Q: The target is a bacterial addiction module toxin of the HicA family.

Target sequence: MKKDLPVLKPREVLKALLRAGFYIHHQTGSHIQLRHSSKTKLRVTIPRHDRFDLPRPVLKSILRQAELTVEEFLKLL

Starting nanobody sequence: QLQLVESGGGLVQAGGSMRLSCAASRNIADDAIGWHRQAPGKQRELVAKIIETLIDYADSVKGRFTISRDNTKNTVYLQMNSLKVEDTAVYYCAAADIAEFRLYWGQGTQVTVSS

Co-folded model of the target and the binder:
């Protein structure tokens, strides 16, 4: 069964990625850069504009950067 | 605002053990907390992190280092066993405050492992 990605704010995505073994490596006024504890080549960027839901294309890009399927990601919410 | 203060570093013989502490100025149960290290001439790298009950280690320290947290004391620990010369570095405590989207760092504590 296919599962749709929910509408999420950047904060919710950050928490899910932290649960998945990512950590904040660097932050700017507009973005947070994540790396992974064991998959050390992965680089993920999340916008810091937490007032607004992430556009679906941005969320899908974050999942590709993190190498997470939708199913794996949903379990981290 | 969050202040982090590391302690417990020093000189130790290879094969020895050492425990680092990171005292936080507020409750950190909802933060992601980690230990990082930076050896001379190298980039800072993750050593261990904890969020809720989930723990991750760098491959180079698995089986030798243990991160733990005492939320009643707002303190995070790093127990380091079977130390090697390559573990020599400044060790930093870091906290990711998810609500503020902000990373806080301690000042670091030197760990030197002599052969």
């Amino acid at each position: 069964m296919k599962k749709d990605l929910p509408v999420l704010k950047p904060r919710e995505v950050l928490k899910a990625l932290l649960r998945a073994g990512f950590y904040i490596h660097h932050q700017t006024g507009s973005h947070i850069q994540l790396r992974h504890s064991s998959k050390t080549k992965l680089r993920v960027t999340i916008p810091r504009h937490d007032r607004f839901d992430l556009p679906r294309p941005v969320l899908k890009s974050i999942l590709r950067q993190a190498e997470l399927t939708v199913e794996e990601f949903l379990k981290l919410l | 605002q969050l202040q982090l203060v590391e302690s417990g570093g020093g000189l130790v013989q290879a094969g020895g053990s050492m425990r680092l502490s990171c005292a936080a100025s507020r409750n950190i149960a909802d933060d992601a907390i980690g230990w990082h290290r930076q050896a001379p001439g190298k980039q800072r790298e993750l050593v261990a992190k904890i969020i809720e009950t989930l723990i991750d280690y760098a491959d180079s320290v698995k089986g030798r280092f243990t991160i733990s947290r005492d939320n009643t004391k707002n303190t995070v620990y790093l127990q380091m066993n079977s130390l090697k010369v390559e573990d020599t570095a400044v060790y930093y405590c870091a906290a990711a405050d998810i609500a503020e989207f902000r990373l806080y760092w301690g000042q670091g504590t030197q760990v030197t492992v002599s052969s």

A: All structures and binding outcomes here are computational predictions, and none has been measured.

Q: Numbering sequentially along each chain, what does Leu54Arg/Glu100Ala do to the nanobody?

A: It is predicted to bind better and becomes the current lead. In CDR2, Leu54 only rests against target Arg19, whereas Arg54 also hydrogen-bonds to its backbone. In CDR3, Ala100 gives up a backbone hydrogen bond to target Arg48. The new bond may help, but the edits' effects cannot be separated.

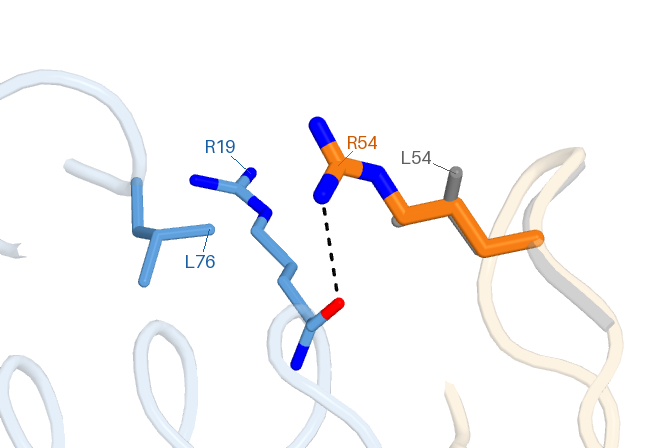
Leu54Arg, with the old side chain gray, the new one orange, and target Arg19 and Leu76 blue. These views use one predicted model apiece and draw its polar contacts as dashes; the text follows the consensus of the predictions, so the two can differ.

Q: What about Asp56Leu/Phe101Glu?

A: This variant scores far below the current lead. Phe101 in CDR3 lies against target Pro10, Arg11, Leu14, Ile32, Arg48 and Asp50. Glutamate hydrogen-bonds to the Arg11 backbone but loses the packing against Pro10, Leu14 and Arg48. Leu56 in CDR2 settles against target Gly21. A charge in a partly hydrophobic pocket is a plausible cost.

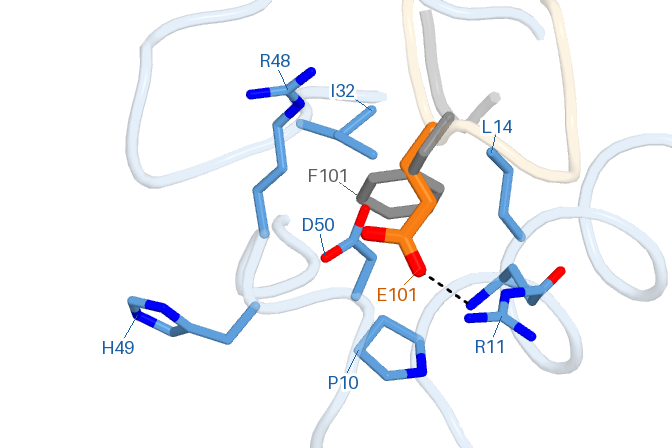
Phe101Glu among target Pro10, Arg11, Leu14, Ile32 and Arg48.

Q: How does Ile51Val/Leu103Ile fare?

A: It is less likely to bind, by the model. The shorter Val51 in CDR2 keeps target Leu18 but lets go of Arg19, and binder Arg54 stops packing there too. Ile103 in CDR3 retains its contact with target Ile24 and its backbone bond to Gln27, adding packing against the latter. Thinner coverage of Arg19 may be responsible.

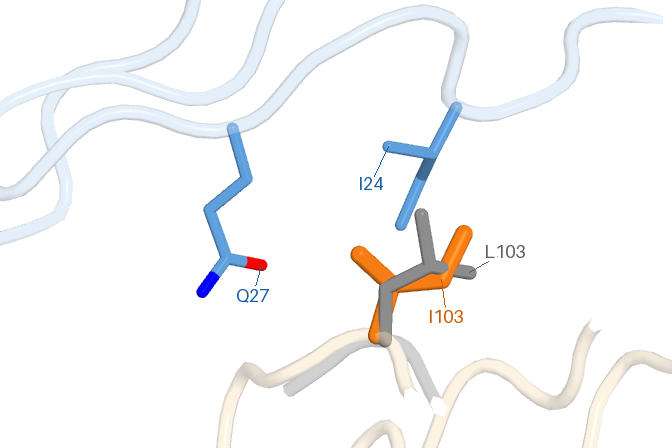
Leu103Ile beside target Ile24 and Gln27.

Q: And Arg54Glu/Ala99Trp?

A: Predicted binding is much worse. Despite its opposite charge, Glu54 only grazes target Arg19, and the bond to that backbone disappears. Trp99 in CDR3 leans on target Arg11 but lacks the backbone hydrogen bond that alanine makes there. Either loss could matter.

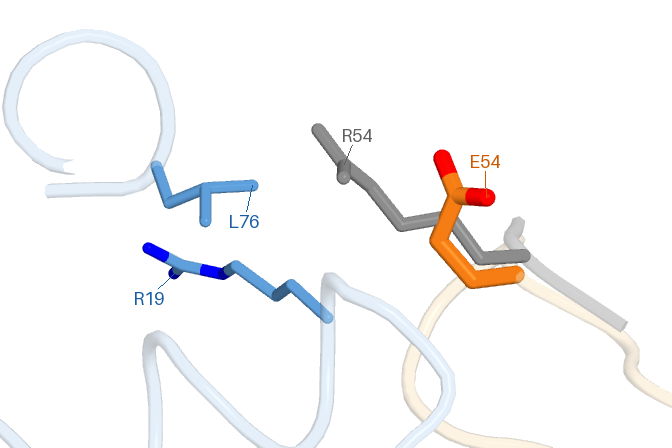
Arg54Glu with target Arg19 and Leu76.

Q: What happens with Ile51Asp/Glu52Asp?

A: The pair scores below the current lead. Asp51 largely withdraws from target Leu18 and Arg19, and Asp52 loses glutamate's salt bridge to Arg19. Aspartate seems too polar for the first position and too short for the second.

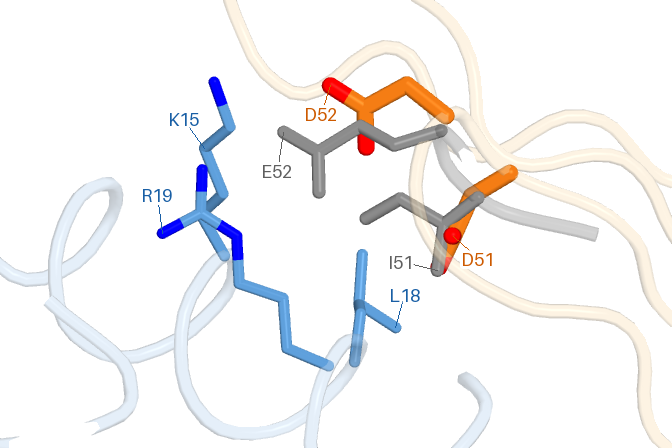
Ile51Asp/Glu52Asp near target Lys15, Leu18 and Arg19.

Q: What does Phe101Val do alone?

A: It is more likely to bind, by the model, and is carried forward. Valine no longer reaches target Leu14 but keeps the rest of the pocket, including the backbone bond to Arg48. Binder Ala32 now meets target Leu18, and binder Ile98 meets target Arg11. A smaller hydrophobic side chain may let the surrounding loops sit closer.

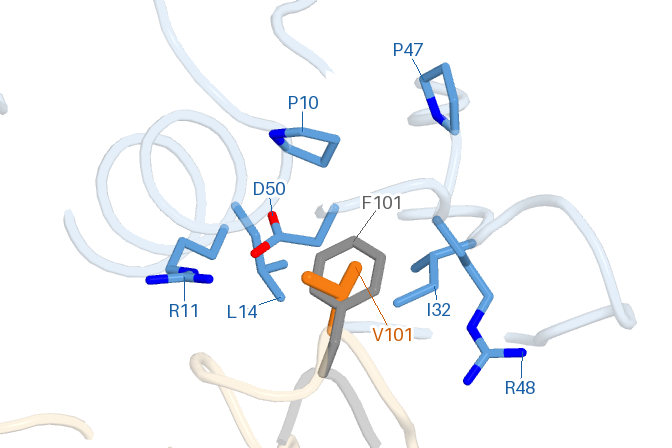
Phe101Val among target Pro10, Arg11, Leu14, Ile32 and Arg48.

Q: How about Ala96Arg?

A: It falls far below the current lead. Ala96 in CDR3 sits against target Ile24, and arginine probably has no room there. The model cannot place this variant reliably, so there are no new contacts to confirm that reading.

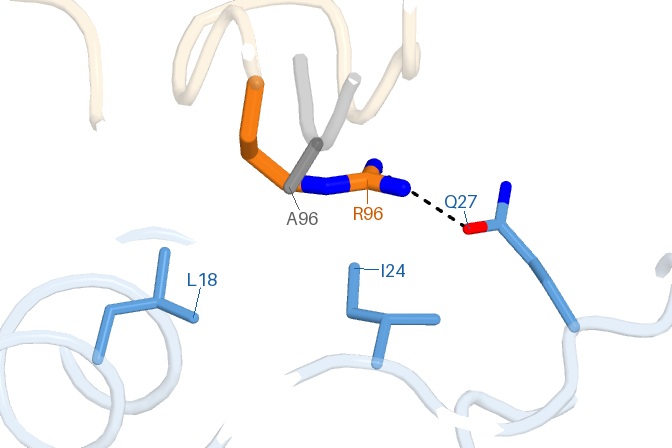
Ala96Arg with target Leu18, Ile24 and Gln27.

Q: What comes of Arg54Val/Arg102Asp?

A: The variant is predicted to bind worse. Asp102 in CDR3 turns a close approach of like charges into a salt bridge with target Arg48, which looks favorable. However, Val54 loses the bond to the target's Arg19 backbone and most of the packing around Arg19 and Ala20, while binder Val101 parts from target Asp50. Those losses may outweigh the bridge.

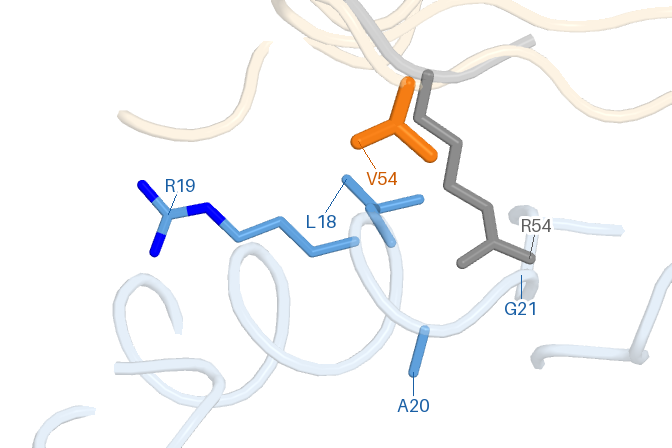
Arg54Val beside target Leu18, Arg19, Ala20 and Gly21.

Q: And Ile51Val by itself?

A: It scores below the current lead. Both side chains touch target Leu18, but binder Ala32, Lys49 and Arg54 lose their respective contacts with target Leu18, Phe22 and Ala20. Isoleucine's extra carbon appears to support the fit of its neighbors.

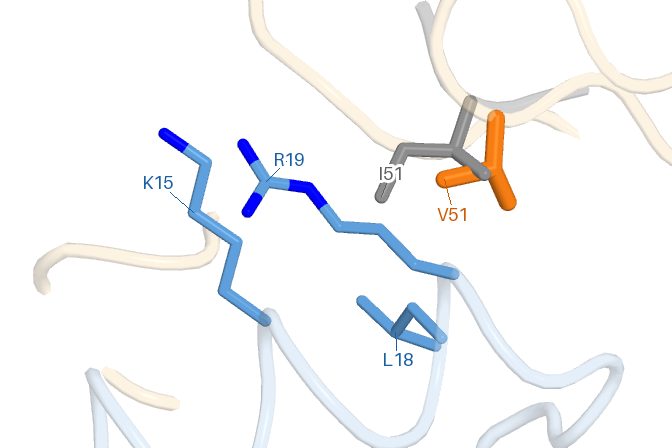
Ile51Val near target Lys15, Leu18 and Arg19.

Q: Where does Asp56Tyr/Val101Asp land?

A: By the model, it is less likely to bind. Asp101 forms a salt bridge with target Arg48 but abandons valine's packing in the pocket. Tyr56 moves from target Ser37 to Arg19, Ala20 and Gly21, bonding to the Arg19 backbone while binder Arg54 loses that bond. The new polar contacts apparently do not repay what is lost.

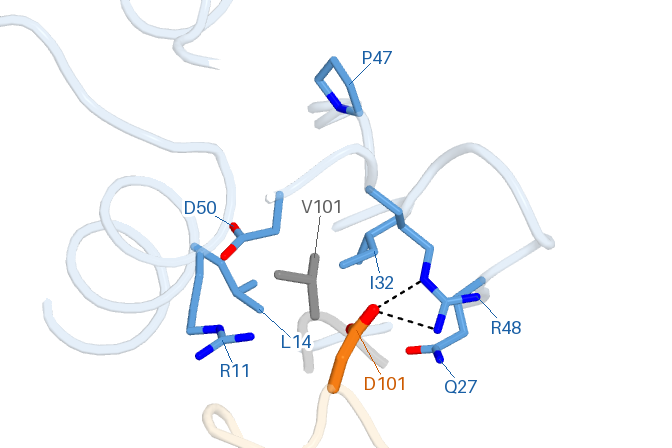
Val101Asp among target Arg11, Ile32, Arg48 and Asp50.

Q: What about Asp56His/Ala99Ser?

A: Predicted binding is about the same, so the current lead stays. His56 touches target Gly21 instead of Ser37, and Ser99, like alanine, only skims target Arg11 and Asp50. Both positions seem to allow some variation.

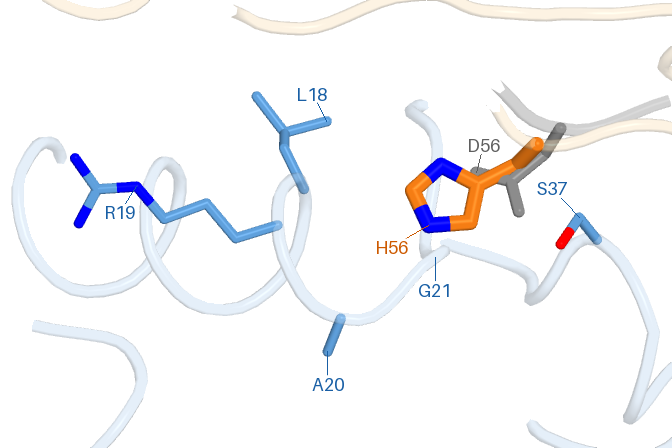
Asp56His with target Arg19, Gly21 and Ser37.

Q: How does Asp97Ile/Ala100Glu compare?

A: It scores above the current lead and takes its place, restoring the starting glutamate at 100. The contacts at these CDR3 positions do not explain the gain: residue 97 has no lasting target partner before or after, and residue 100 remains at the fringe of target Arg48. Elsewhere, binder Asp56 gains a hydrogen bond to target Ser37, while binder Glu52 loses a salt bridge to target Lys15.

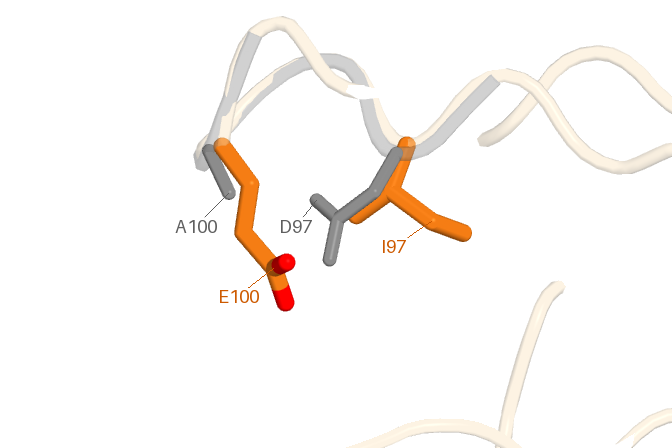
Asp97Ile/Ala100Glu, with no target residue close enough to draw.

Q: What does Ala99Ser do on its own?

A: It scores level with the current lead and is not kept. Alanine brushes target Arg11 and Asp50, and serine brushes only Arg11, so the added hydroxyl seems to find no useful partner.

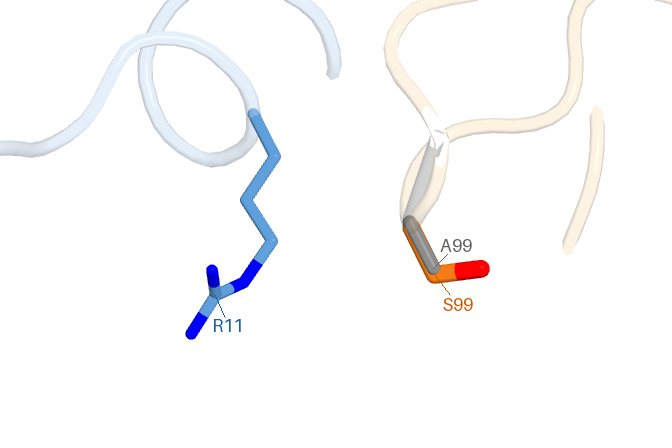
Ala99Ser beside target Arg11.

Q: And Asp56Lys/Val101Phe?

A: This variant is far less likely to bind, by the model. Phe101 adds contacts with target Leu14, Ile46 and Pro47, but Lys56 trades the hydrogen bond to target Ser37 for contact with Gly21. Binder Arg54 also loses its bond to the target's Arg19 backbone, and their positive charges draw close. Phenylalanine already scores below valine in isolation, and extra positive charge in CDR2 may compound that.

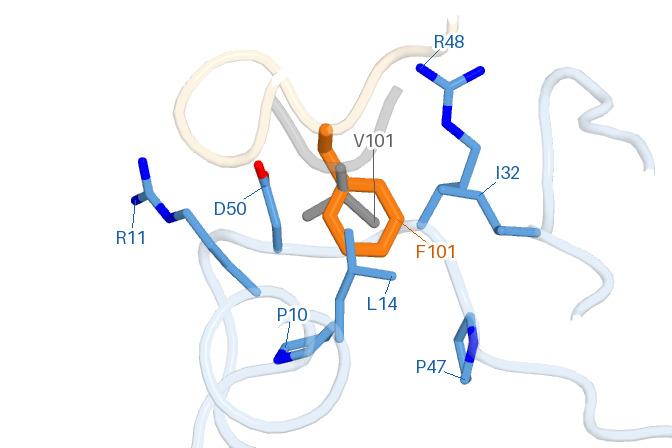
Val101Phe among target Pro10, Leu14, Ile32, Pro47 and Arg48.

Q: What is the effect of Lys49Ser?

A: The prediction hardly moves, and the current lead stands. Lys49 in CDR2 hydrogen-bonds to the target's Leu18 backbone and rests on Tyr23, whereas serine makes no persistent contact. Those interactions appear dispensable.

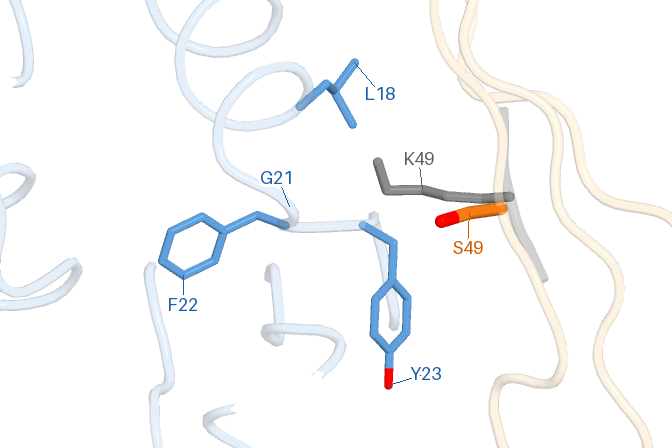
Lys49Ser near target Leu18, Gly21, Phe22 and Tyr23.

Q: How does Ile98Glu/Ala99Tyr do?

A: It is predicted to bind much worse. Ile98 in CDR3 lies across target Arg11, Lys15 and Leu18, while glutamate touches Leu14 and Lys15 without forming a salt bridge. Tyr99 stays as peripheral as alanine. Losing hydrophobic cover over Leu18 is a likely cause, though tyrosine's bulk may contribute.

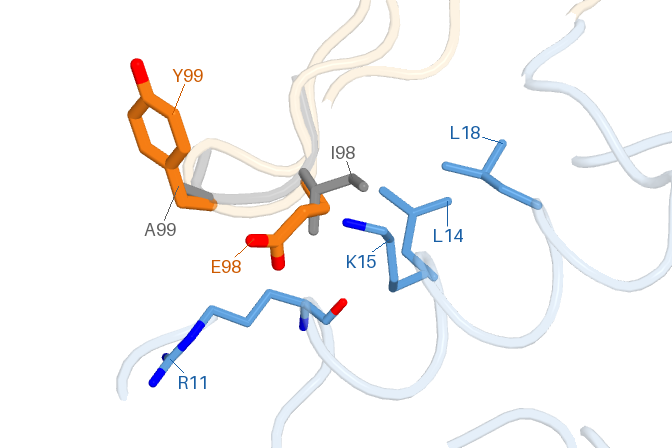
Ile98Glu/Ala99Tyr with target Arg11, Leu14, Lys15 and Leu18.

Q: What about Ala32Tyr/Asp56Asn?

A: It scores below the current lead. In CDR1, Ala32 touches only target Leu18, whereas tyrosine also reaches Tyr23 and Ile24 and bonds to the Ile24 backbone. Yet binder Ile51, Ala96 and Ile98 lose their respective contacts with target Arg19, Ile24 and Leu18, suggesting that the ring displaces its neighbors. Asn56 stays against target Ser37 without the hydrogen bond, which may also count.

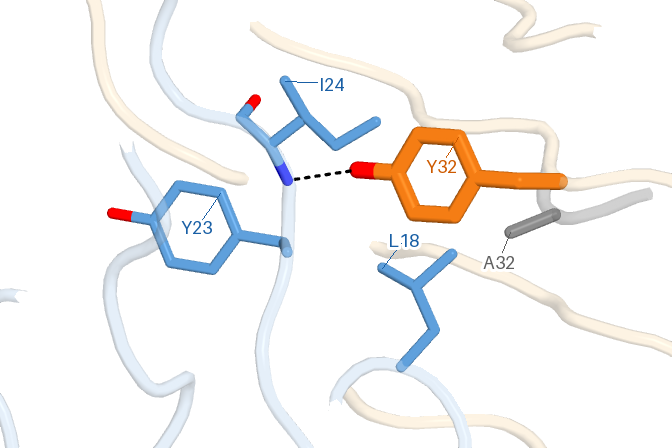
Ala32Tyr beside target Leu18, Tyr23 and Ile24.

Q: Which design comes out best overall?

A: The one carrying Leu54Arg/Asp97Ile/Phe101Val, which is predicted to bind far better than the start and has a confidently modelled interface.

Final sequence: QLQLVESGGGLVQAGGSMRLSCAASRNIADDAIGWHRQAPGKQRELVAKIIETRIDYADSVKGRFTISRDNTKNTVYLQMNSLKVEDTAVYYCAAAIIAEVRLYWGQGTQVTVSS

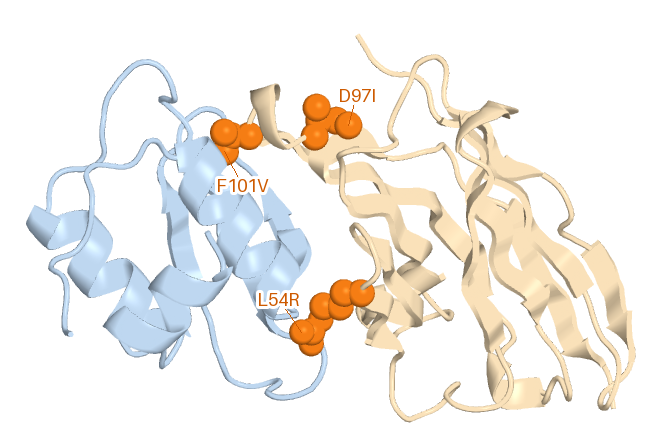
The final complex, with the target pale blue, the binder pale orange and side chains that differ from the start as orange spheres.

Q: What does this target want from a binder?

A: The predictions favor closely fitted hydrophobic side chains. Binder position 101 does best with a compact valine against target Pro10, Arg11 and Ile32, with its backbone bonded to Arg48. Isoleucines at 51 and 98 cover the target helix around Leu18, and a small alanine at 96 sits with Leu103 against target Ile24. Framework residues His36, Arg44 and Leu46 meet the target strand at Tyr23 and His25, though no variant tests them.

Around target Arg19, the favored design uses long polar side chains: Arg54 to reach the backbone and Glu52 for a salt bridge. Nearby, binder Asp56 bonds to target Ser37. These preferences, like that for binder Ile97, rest on paired edits and are less certain. Binder positions 49 and 99 tolerate serine.

The predictions argue against arginine at 96 and valine at 51. Paired edits also caution against acids at 51, 54, 98 or 101 and large rings at 32 or 99. An added salt bridge or a broader contact tends not to pay when existing packing is lost along with it.